# Binding the helix and strand edge of a DUF4440 protein

A histidine projects from the first helix of the target, a DUF4440 domain-containing protein from Polaromonas, with leucines and small alanines nearby and a β-strand running alongside. This surface was the site for a 74-residue minibinder.

Target sequence: MPSPDLEDLHDVAAATQGWIQAFNAGEVASVCALYHPEAVLWGITAPSLITTPQGLRAYFEGHCAAVPPPSIRLGAQRVRVYAGAAINTGSYTLHTRTEGQQRALPARFSFTYCKIGSDWLIVDHHSSFVPA

Starting binder: QKYNKGKAIEFDLNDEDDPDTPEGKLSRAMQQWLDIYELIKKYGEDDEELKELYEEAKEAFVEAKEEYDEEMEQ

Co-folded model of the target and the binder:
């Protein structure tokens, strides 16, 4: 009775939530494991496209070195599933501390996933601040 | 007109969820399903009670999604 497409919607949403949980925990290896080896990332603070697993790891090591680490709270999301691929596009708030001052920065994201076996892995990730 | 009904969802897990709207019901159903999924990941797929809760959450989500999709057709 359950539709395969509905379970895929759930599983993609769960993959995004897992990413948030790993990032918020400062667990760099866990975050990186969610990406396909060929994934590309245009991170919110990256001036250029990140195209390698080593670059991806360095990017998240930079973010997670802060004390306290930055954190993300998801906002609205729109998940779309196609054959073997899915896209989650939405908003979030990035919580950071700069020179002792807490900041809550609104941002937007797009995660593109491919299903590899039973796992949905990120193959493309773009994030940006909301324009002023 | 029926494009994408089973292949897309929009929700906000931070929405305070008006429990009487299809949007509110959908968001809560998705959150409950995600929560049980996380419990299964933490405590293992051999827990029969968690498996039953997972299927119940999936069915509730199916119902909420159908209601949501009908509203979007208007």
């Amino acid at each position: 009775m359950p539709s395969p497409d509905l379970e895929d919607l759930h599983d993609v949403a769960a993959a995004t939530q897992g990413w948030i949980q790993a990032f918020n925990a400062g667990e760099v290896a866990s975050v990186c494991a969610l990406y396909h080896p060929e994934a590309v990332l245009w991170g919110i603070t990256a001036p250029s496209l990140i195209t390698t697993p080593q670059g991806l790891r360095a990017y998240f090591e930079g973010h997670c070195a802060a004390v306290p680490p930055p954190s993300i709270r998801l906002g609205a999301q729109r998940v779309r599933v196609y054959a073997g691929a899915a896209i989650n596009t939405g908003s979030y708030t990035l919580h950071t501390r700069t020179e002792g001052q807490q900041r809550a920065l609104p941002a937007r994201f797009s995660f593109t996933y491919c299903k590899i076996g039973s796992d949905w892995l990120i193959v493309d990730h773009h994030s940006s601040f909301v324009p002023a | 007109q029926k494009y994408n009904k089973g292949k897309a969802i929009e929700f906000d897990l931070n929405d305070e969820d008006d429990p009487d709207t299809p949007e509110g019901k959908l968001s809560r159903a998705m959150q409950q399903w995600l929560d049980i999924y996380e419990l299964i990941k933490k405590y293992g797929e051999d827990d029969e009670e968690l498996k039953e809760l997972y299927e119940e959450a999936k069915e509730a989500f199916v119902e909420a999604k159908e209601e949501y999709d009908e509203e979007m057709e208007q």

All structures and outcomes here came from computational prediction of the interface, and none was confirmed by experiment.

In the starting model, binder Met30, Trp33, Leu34 and Tyr37 surrounded that histidine, target His10. Binder Lys7, Ile9 and Phe11 formed backbone hydrogen bonds with target Val81, Val79 and Gln77, respectively. Each mutant was made from the running best, initially this design, and its substitutions were carried forward only where stated.

## A8Y+V62A

Binder Ala8, in a loop, lay against target Arg80, while Val62, in the second helix, touched target Leu6. The mutant outperformed the start in silico and became the running best. Tyr8 reached both Arg78 and Arg80 of the target, whereas Ala62 only grazed Leu6. An aromatic ring can stack against arginine, which may explain the gain, although neither substitution was tested alone.

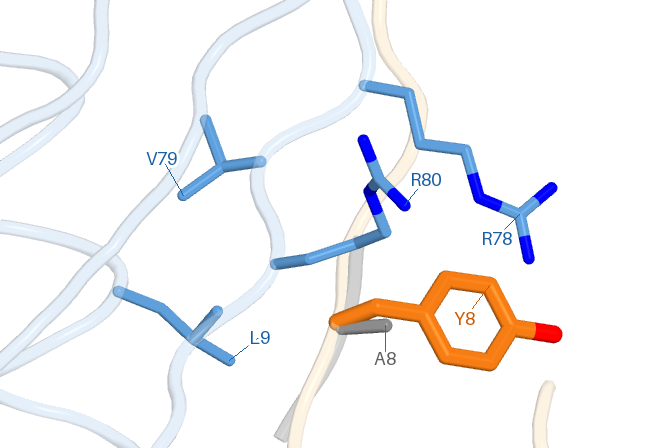
A8Y near target Arg78 and Arg80, with the old side chain gray, the new one orange and target residues blue. Dashes in these pictures mark polar contacts in a single prediction; some don't hold up in repeat predictions, and the text doesn't count them.

## M30K+Y37I

In the binder's first helix, Met30 contacted target His10 and Ala13, and Tyr37 contacted His10 and Ala14. The pair was predicted to impair binding severely. The binder docked differently, with Lys30 hydrogen bonding to the backbone of target Cys32 and Tyr35, and Ile37 meeting target Glu38. Adding a charge and removing a ring probably spoiled the face that had fitted around His10.

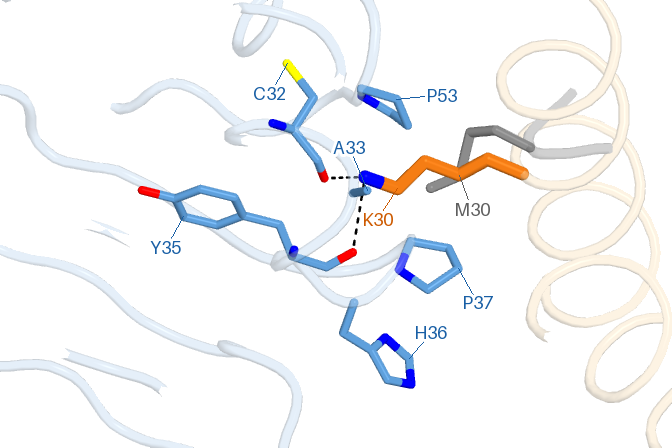
M30K near target Cys32, Tyr35 and Pro37, with the old binder overlaid on the new pose.

## W33Q+F61W

Binder Trp33, in the first helix, covered target Leu6, Glu7 and His10, and Phe61, in the second, also touched Leu6. This mutant underperformed badly in silico and could not be placed reliably on the target. Glutamine may have offered too little nonpolar surface, or the larger ring at 61 may have crowded its neighbors.

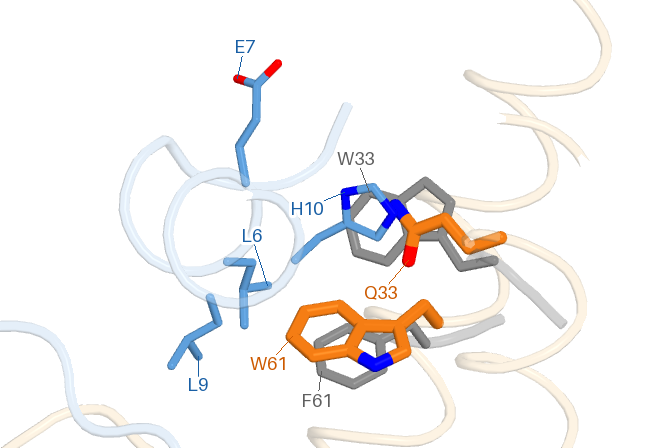
W33Q+F61W with target Leu6, Glu7, Leu9 and His10.

## D12N+E38L

Asp12 in the binder's strand rested on target Gly75 and Ala76, while Glu38 in its first helix hydrogen bonded to target Gln17. Predicted binding fell sharply. Asn12 kept the same neighbors, but Leu38 only brushed target Gln17 and Gln21. A leucine side chain cannot hydrogen bond, so the lost link is a plausible cause, though Asn12 may share responsibility.

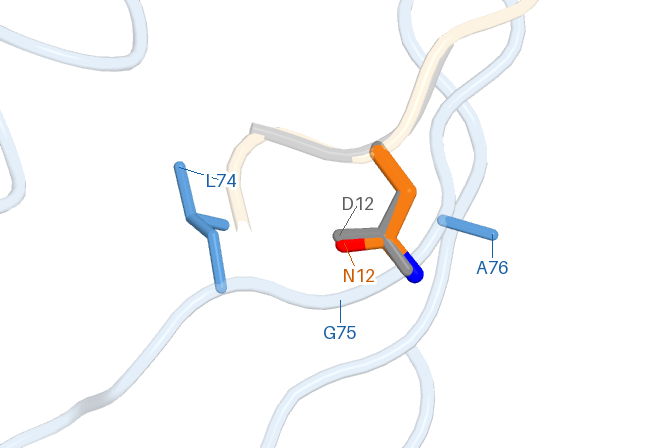
D12N beside target Gly75 and Ala76.

## G6D+L13A

Binder Gly6, in a loop, made glancing contact with target Asp5 and Leu9, as did strand residue Leu13 with target Gln17. Predicted binding was essentially unchanged. Asp6 found no lasting partner, while Ala13 touched target Leu74 and made a backbone hydrogen bond with Gly75. The original residues apparently contributed little to this pose.

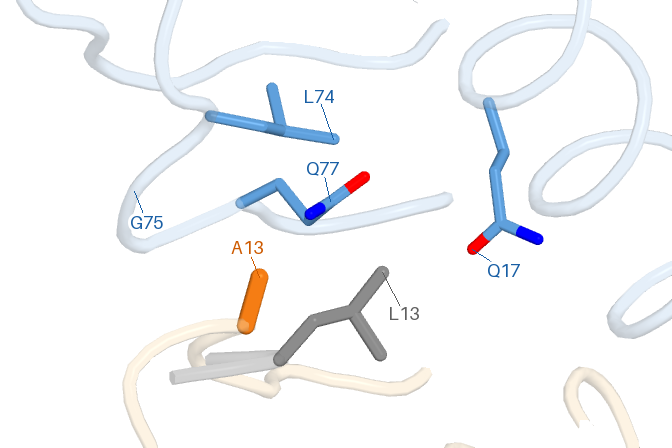
L13A near target Gln17, Leu74 and Gly75.

## N4Q+L34F

Binder loop residue Asn4 skimmed target Asp5, and Leu34 in the first helix sat over target His10, Ala13 and Ala14. In silico, the mutant underperformed by a wide margin. Gln4 had no persistent contact, and Phe34 kept leucine's partners while adding target Gln17. The contacts alone do not explain the loss, though a rigid ring might fit poorly where helices approach closely.

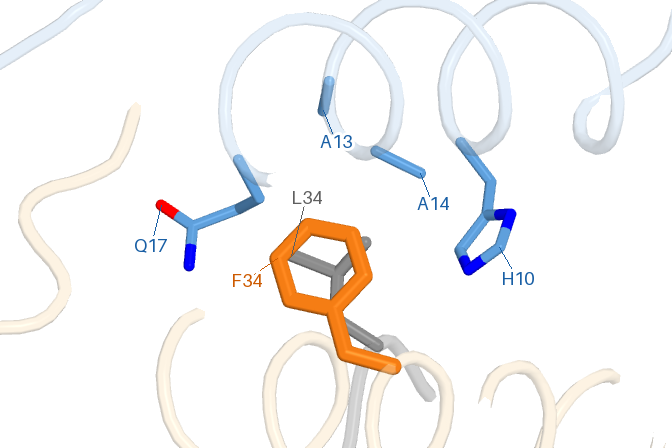
L34F against target His10, Ala13, Ala14 and Gln17.

## Y8D+F61Y

Binder Tyr8 lay against target Arg78 and Arg80, and Phe61 against target Leu6. Together, the substitutions were predicted to impair binding greatly. Asp8 formed a salt bridge with Arg78 and still touched Arg80, while Tyr61 stayed on Leu6. The charge pair may have been a poor replacement for aromatic packing, or the new hydroxyl may have been costly in nonpolar surroundings.

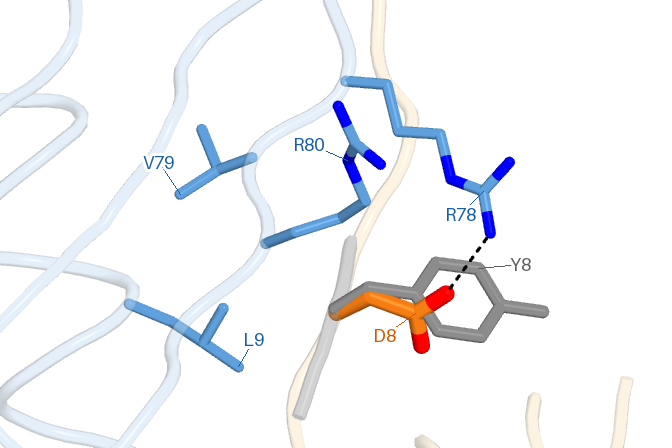
Y8D beside target Arg78 and Arg80.

## L13I+N14D

Binder Leu13 scarcely reached target Gln17, while Asn14, in the following loop, hydrogen bonded to target Arg73 and the backbone of Leu74. The mutant roughly matched the running best in silico. Ile13 remained peripheral, and Asp14 formed a salt bridge with Arg73, perhaps offsetting the lost bond to Leu74.

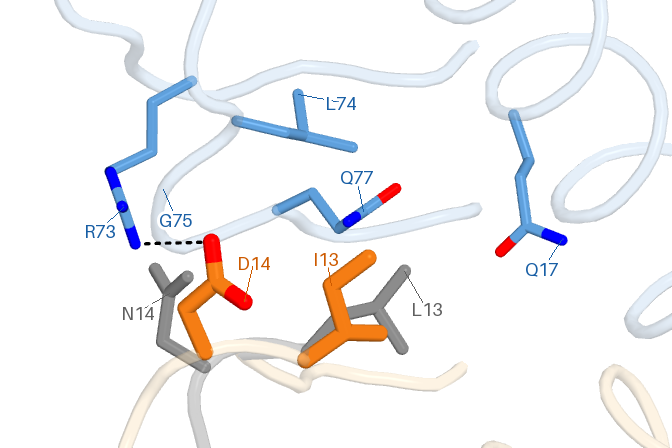
L13I+N14D near target Gln17, Arg73 and Leu74.

## L13S+N14Y

The same binder residues, Leu13 near target Gln17 and Asn14 on target Arg73 and Leu74, became serine and tyrosine. Little changed in predicted binding. Ser13 lightly touched target Gly75 and Gln77, and Tyr14 leaned on Arg73 and Leu74 without the former hydrogen bonds. This end of the interface seemed to accept varied chemistry.

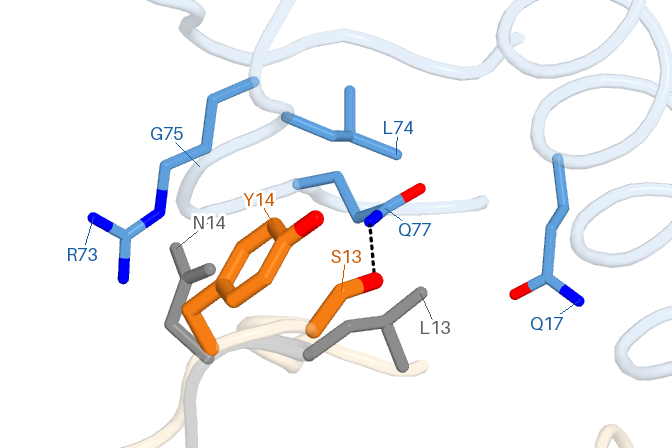
L13S+N14Y near target Arg73, Leu74, Gly75 and Gln77.

## N14D+L34H

Binder Asn14 bonded to target Arg73 and Leu74, and Leu34 covered target His10, Ala13 and Ala14. A large loss of binding was predicted. Asp14 again paired with Arg73, while His34 made hydrogen bonds with target His10 and Gln21 and touched Ala14 and Gln17. Since N14D had been tolerated alongside L13I, His34 was the likelier cause. Like phenylalanine, it put a flat ring where an aliphatic side chain seemed to fit better.

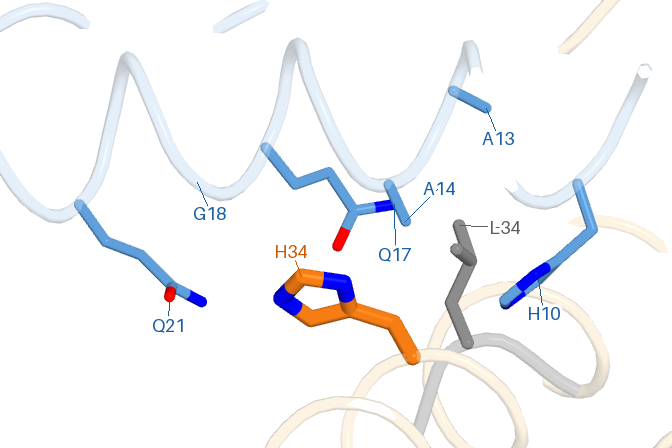
L34H among target His10, Ala14, Gln17 and Gln21.

## F11E+D12N

In the binder's strand, Phe11 touched target Ala13 and paired with Gln77, while Asp12 lay on target Gly75 and Ala76. The mutant underperformed in silico. The pose shifted, neither new residue held a stable contact, and binder Lys7 lost its backbone bond to target Val81. A charge facing nonpolar surface may have loosened the strand, although D12N had also appeared in an earlier loss.

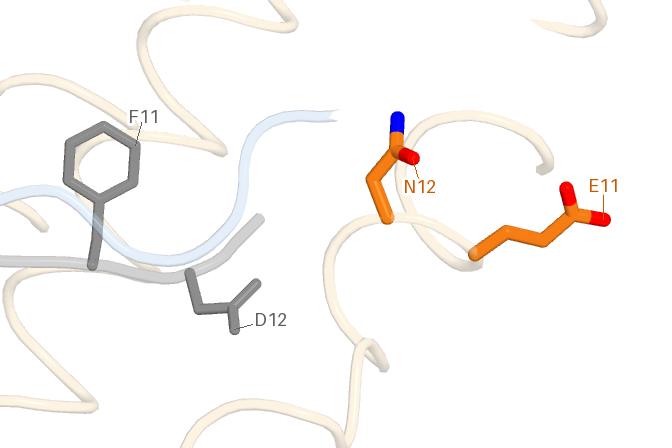
F11E+D12N with the old binder overlaid on the new pose and no target residue near enough to draw.

## Y8W+E38L

Binder Tyr8 contacted target Arg78 and Arg80, and Glu38 hydrogen bonded to target Gln17. This combination was predicted to impair binding. Trp8 retained the arginine contacts, but Leu38 again gave up the hydrogen bond. Its recurrence strengthened the case for Glu38 without isolating the effect.

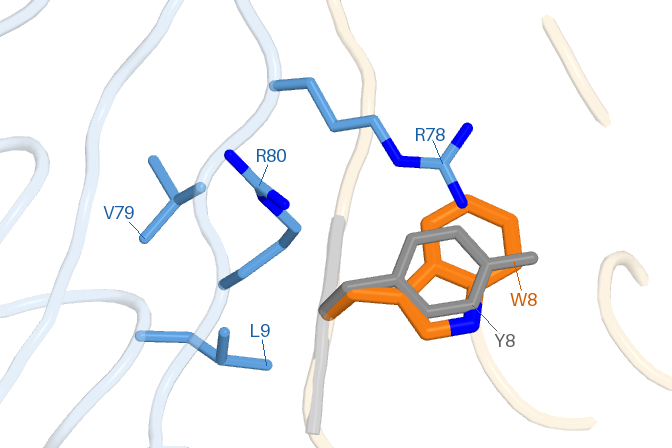
Y8W beside target Arg78 and Arg80.

## K7A+D12S

Binder loop residue Lys7 made a salt bridge with target Asp5 and a backbone bond with Val81, while Asp12 touched target Gly75 and Ala76. The computed result was about level with the running best. Ala7 kept the backbone bond, Ser12 made only faint contact, and binder Asn14 lost its hydrogen bonds to the target. Neither charge appeared essential.

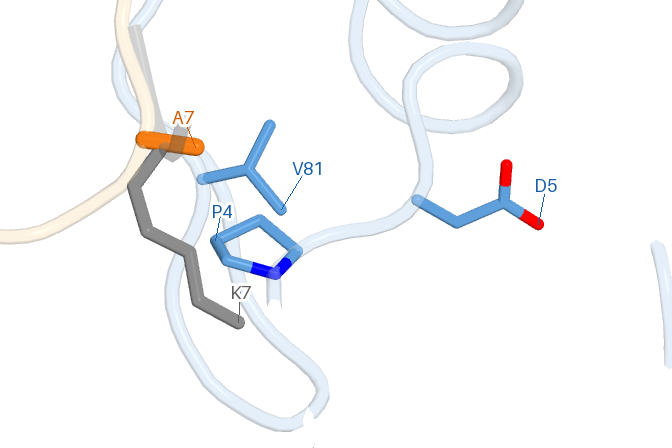
K7A near target Pro4, Asp5 and Val81.

## I9L+F11V

In the binder's strand, Ile9 touched target Leu9 and Val79, and Phe11 touched target Ala13 and Gln77. These substitutions were predicted to improve binding, and both entered the running best. Binder Leu9 still met target Leu9, Val11 no longer reached Ala13, and the backbone bonds to Val79 and Gln77 survived. Hydrogen bonds to target Val81 and Arg73 were lost elsewhere, so the contacts offer no clear explanation. Valine's preference for β-strands may have helped.

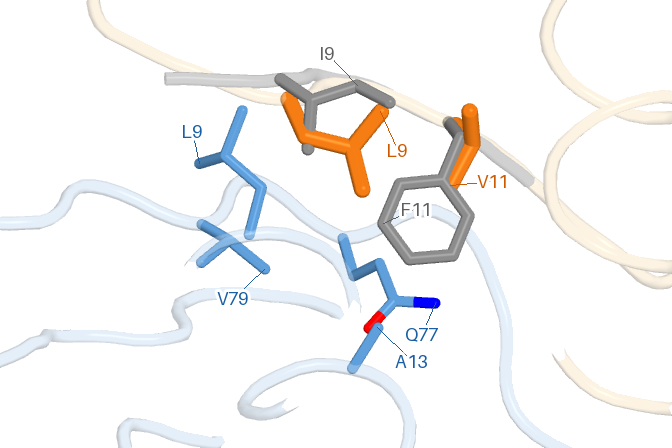
I9L+F11V with target Leu9, Ala13, Gln77 and Val79.

## N14D+Y37F

Binder Asn14 touched target Arg73 and bonded to the Leu74 backbone, while Tyr37 rested on target His10 and Ala14. Against the new running best, the mutant underperformed in silico. Asp14 formed its salt bridge with Arg73, and Phe37 kept tyrosine's partners. The earlier tolerance of N14D pointed toward the missing hydroxyl, though no contact revealed a role for it.

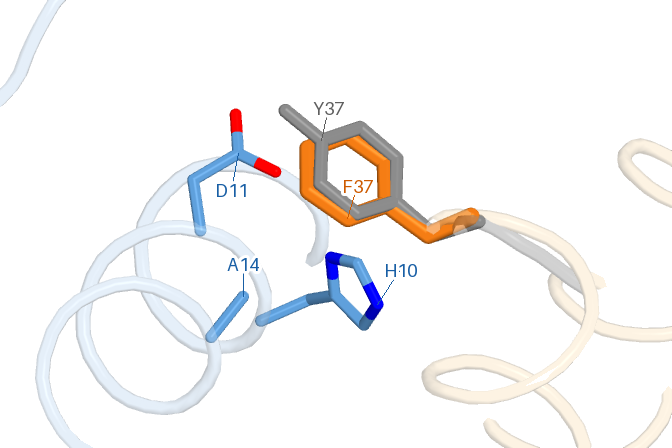
Y37F near target His10, Asp11 and Ala14.

## D12I+K65L

Binder Asp12 lay on target Gly75 and Ala76, hydrogen bonding to the latter's backbone, and Lys65 in the second helix just reached target Leu9. The mutant outperformed the running best in silico and replaced it. Ile12 now lay against target Arg78, while Leu65 grazed target Leu6.

The pose had shifted, sliding the strand pairing by two residues. Binder Leu9 and Val11 gave up their old backbone partners, binder Leu9 gained target Pro4 and Asp5, and Tyr8 exchanged target Arg78 for Tyr82. The β-branched isoleucine may have favored this register, but its effect was not separated from that of Leu65.

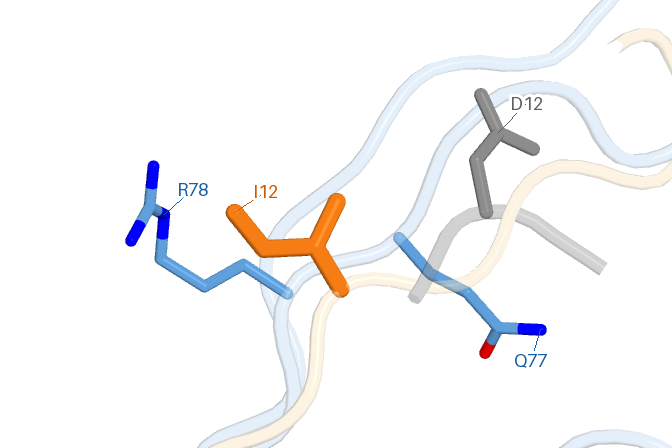
D12I near target Gln77 and Arg78, with the old binder overlaid on the new pose.

## N14D+K51Q

Binder Asn14 now touched target Ala76, and Lys51 in the second helix had no regular target partner. The pair left predicted binding about the same. Asp14 stayed on Ala76 and Gln51 remained unengaged, consistent with minor roles for both positions.

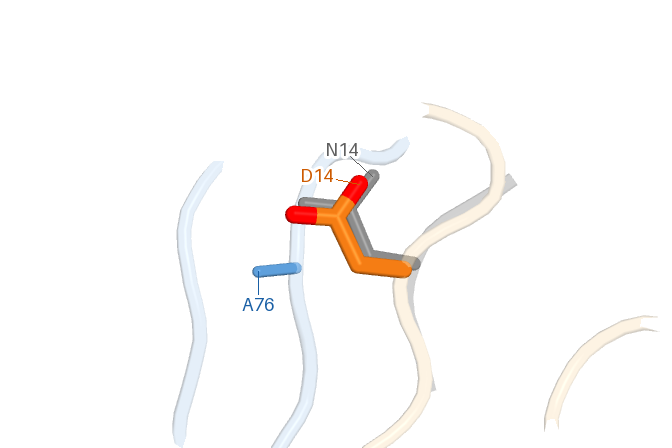
N14D beside target Ala76.

## The best design: A8Y+I9L+F11V+D12I+V62A+K65L

The overall best far outperformed the start in silico, and its interface was predicted with confidence.

Final binder: QKYNKGKYLEVILNDEDDPDTPEGKLSRAMQQWLDIYELIKKYGEDDEELKELYEEAKEAFAEALEEYDEEMEQ

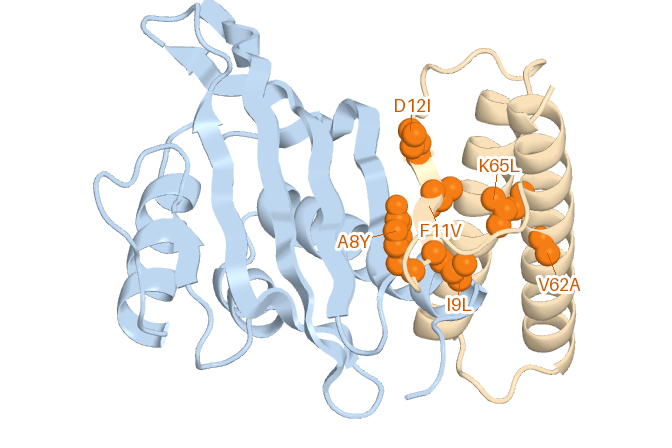
The final complex, with the target pale blue, the binder pale orange and side chains differing from the start as orange spheres.

## What this target wants from a binder

The predictions favored a binder strand paired with the target's strand edge, with binder Leu9, Val11 and Leu13 making backbone bonds to target Val81, Val79 and Gln77, respectively. Aliphatic side chains suited binder positions 9, 11 and 12. Beside them, aromatic Tyr8 met target Arg80 and Tyr82, and acidic Glu10 paired with target Arg78. Binder Asp15 and Glu16 complemented target Arg73.

On the target's helix, the models favored nonpolar and aromatic cover: binder Met30, Trp33, Leu34 and Tyr37 around target His10, and Phe61 on target Leu6 and Leu9. Polar partners lined the rim, with binder Tyr54 and Lys58 engaging target Glu7, and Gln31 engaging target Gln17.

Because substitutions came in pairs, the cautions are inferences. The predictions argued against charge at binder positions 8, 11 and 30, rings at 34, leucine at 38, and the tested replacements of Trp33, Tyr37 and Phe61, while positions 13 and 14 appeared tolerant. An added salt bridge or hydrogen bond was no guarantee of better predicted binding, especially when it displaced well-fitting nonpolar contact.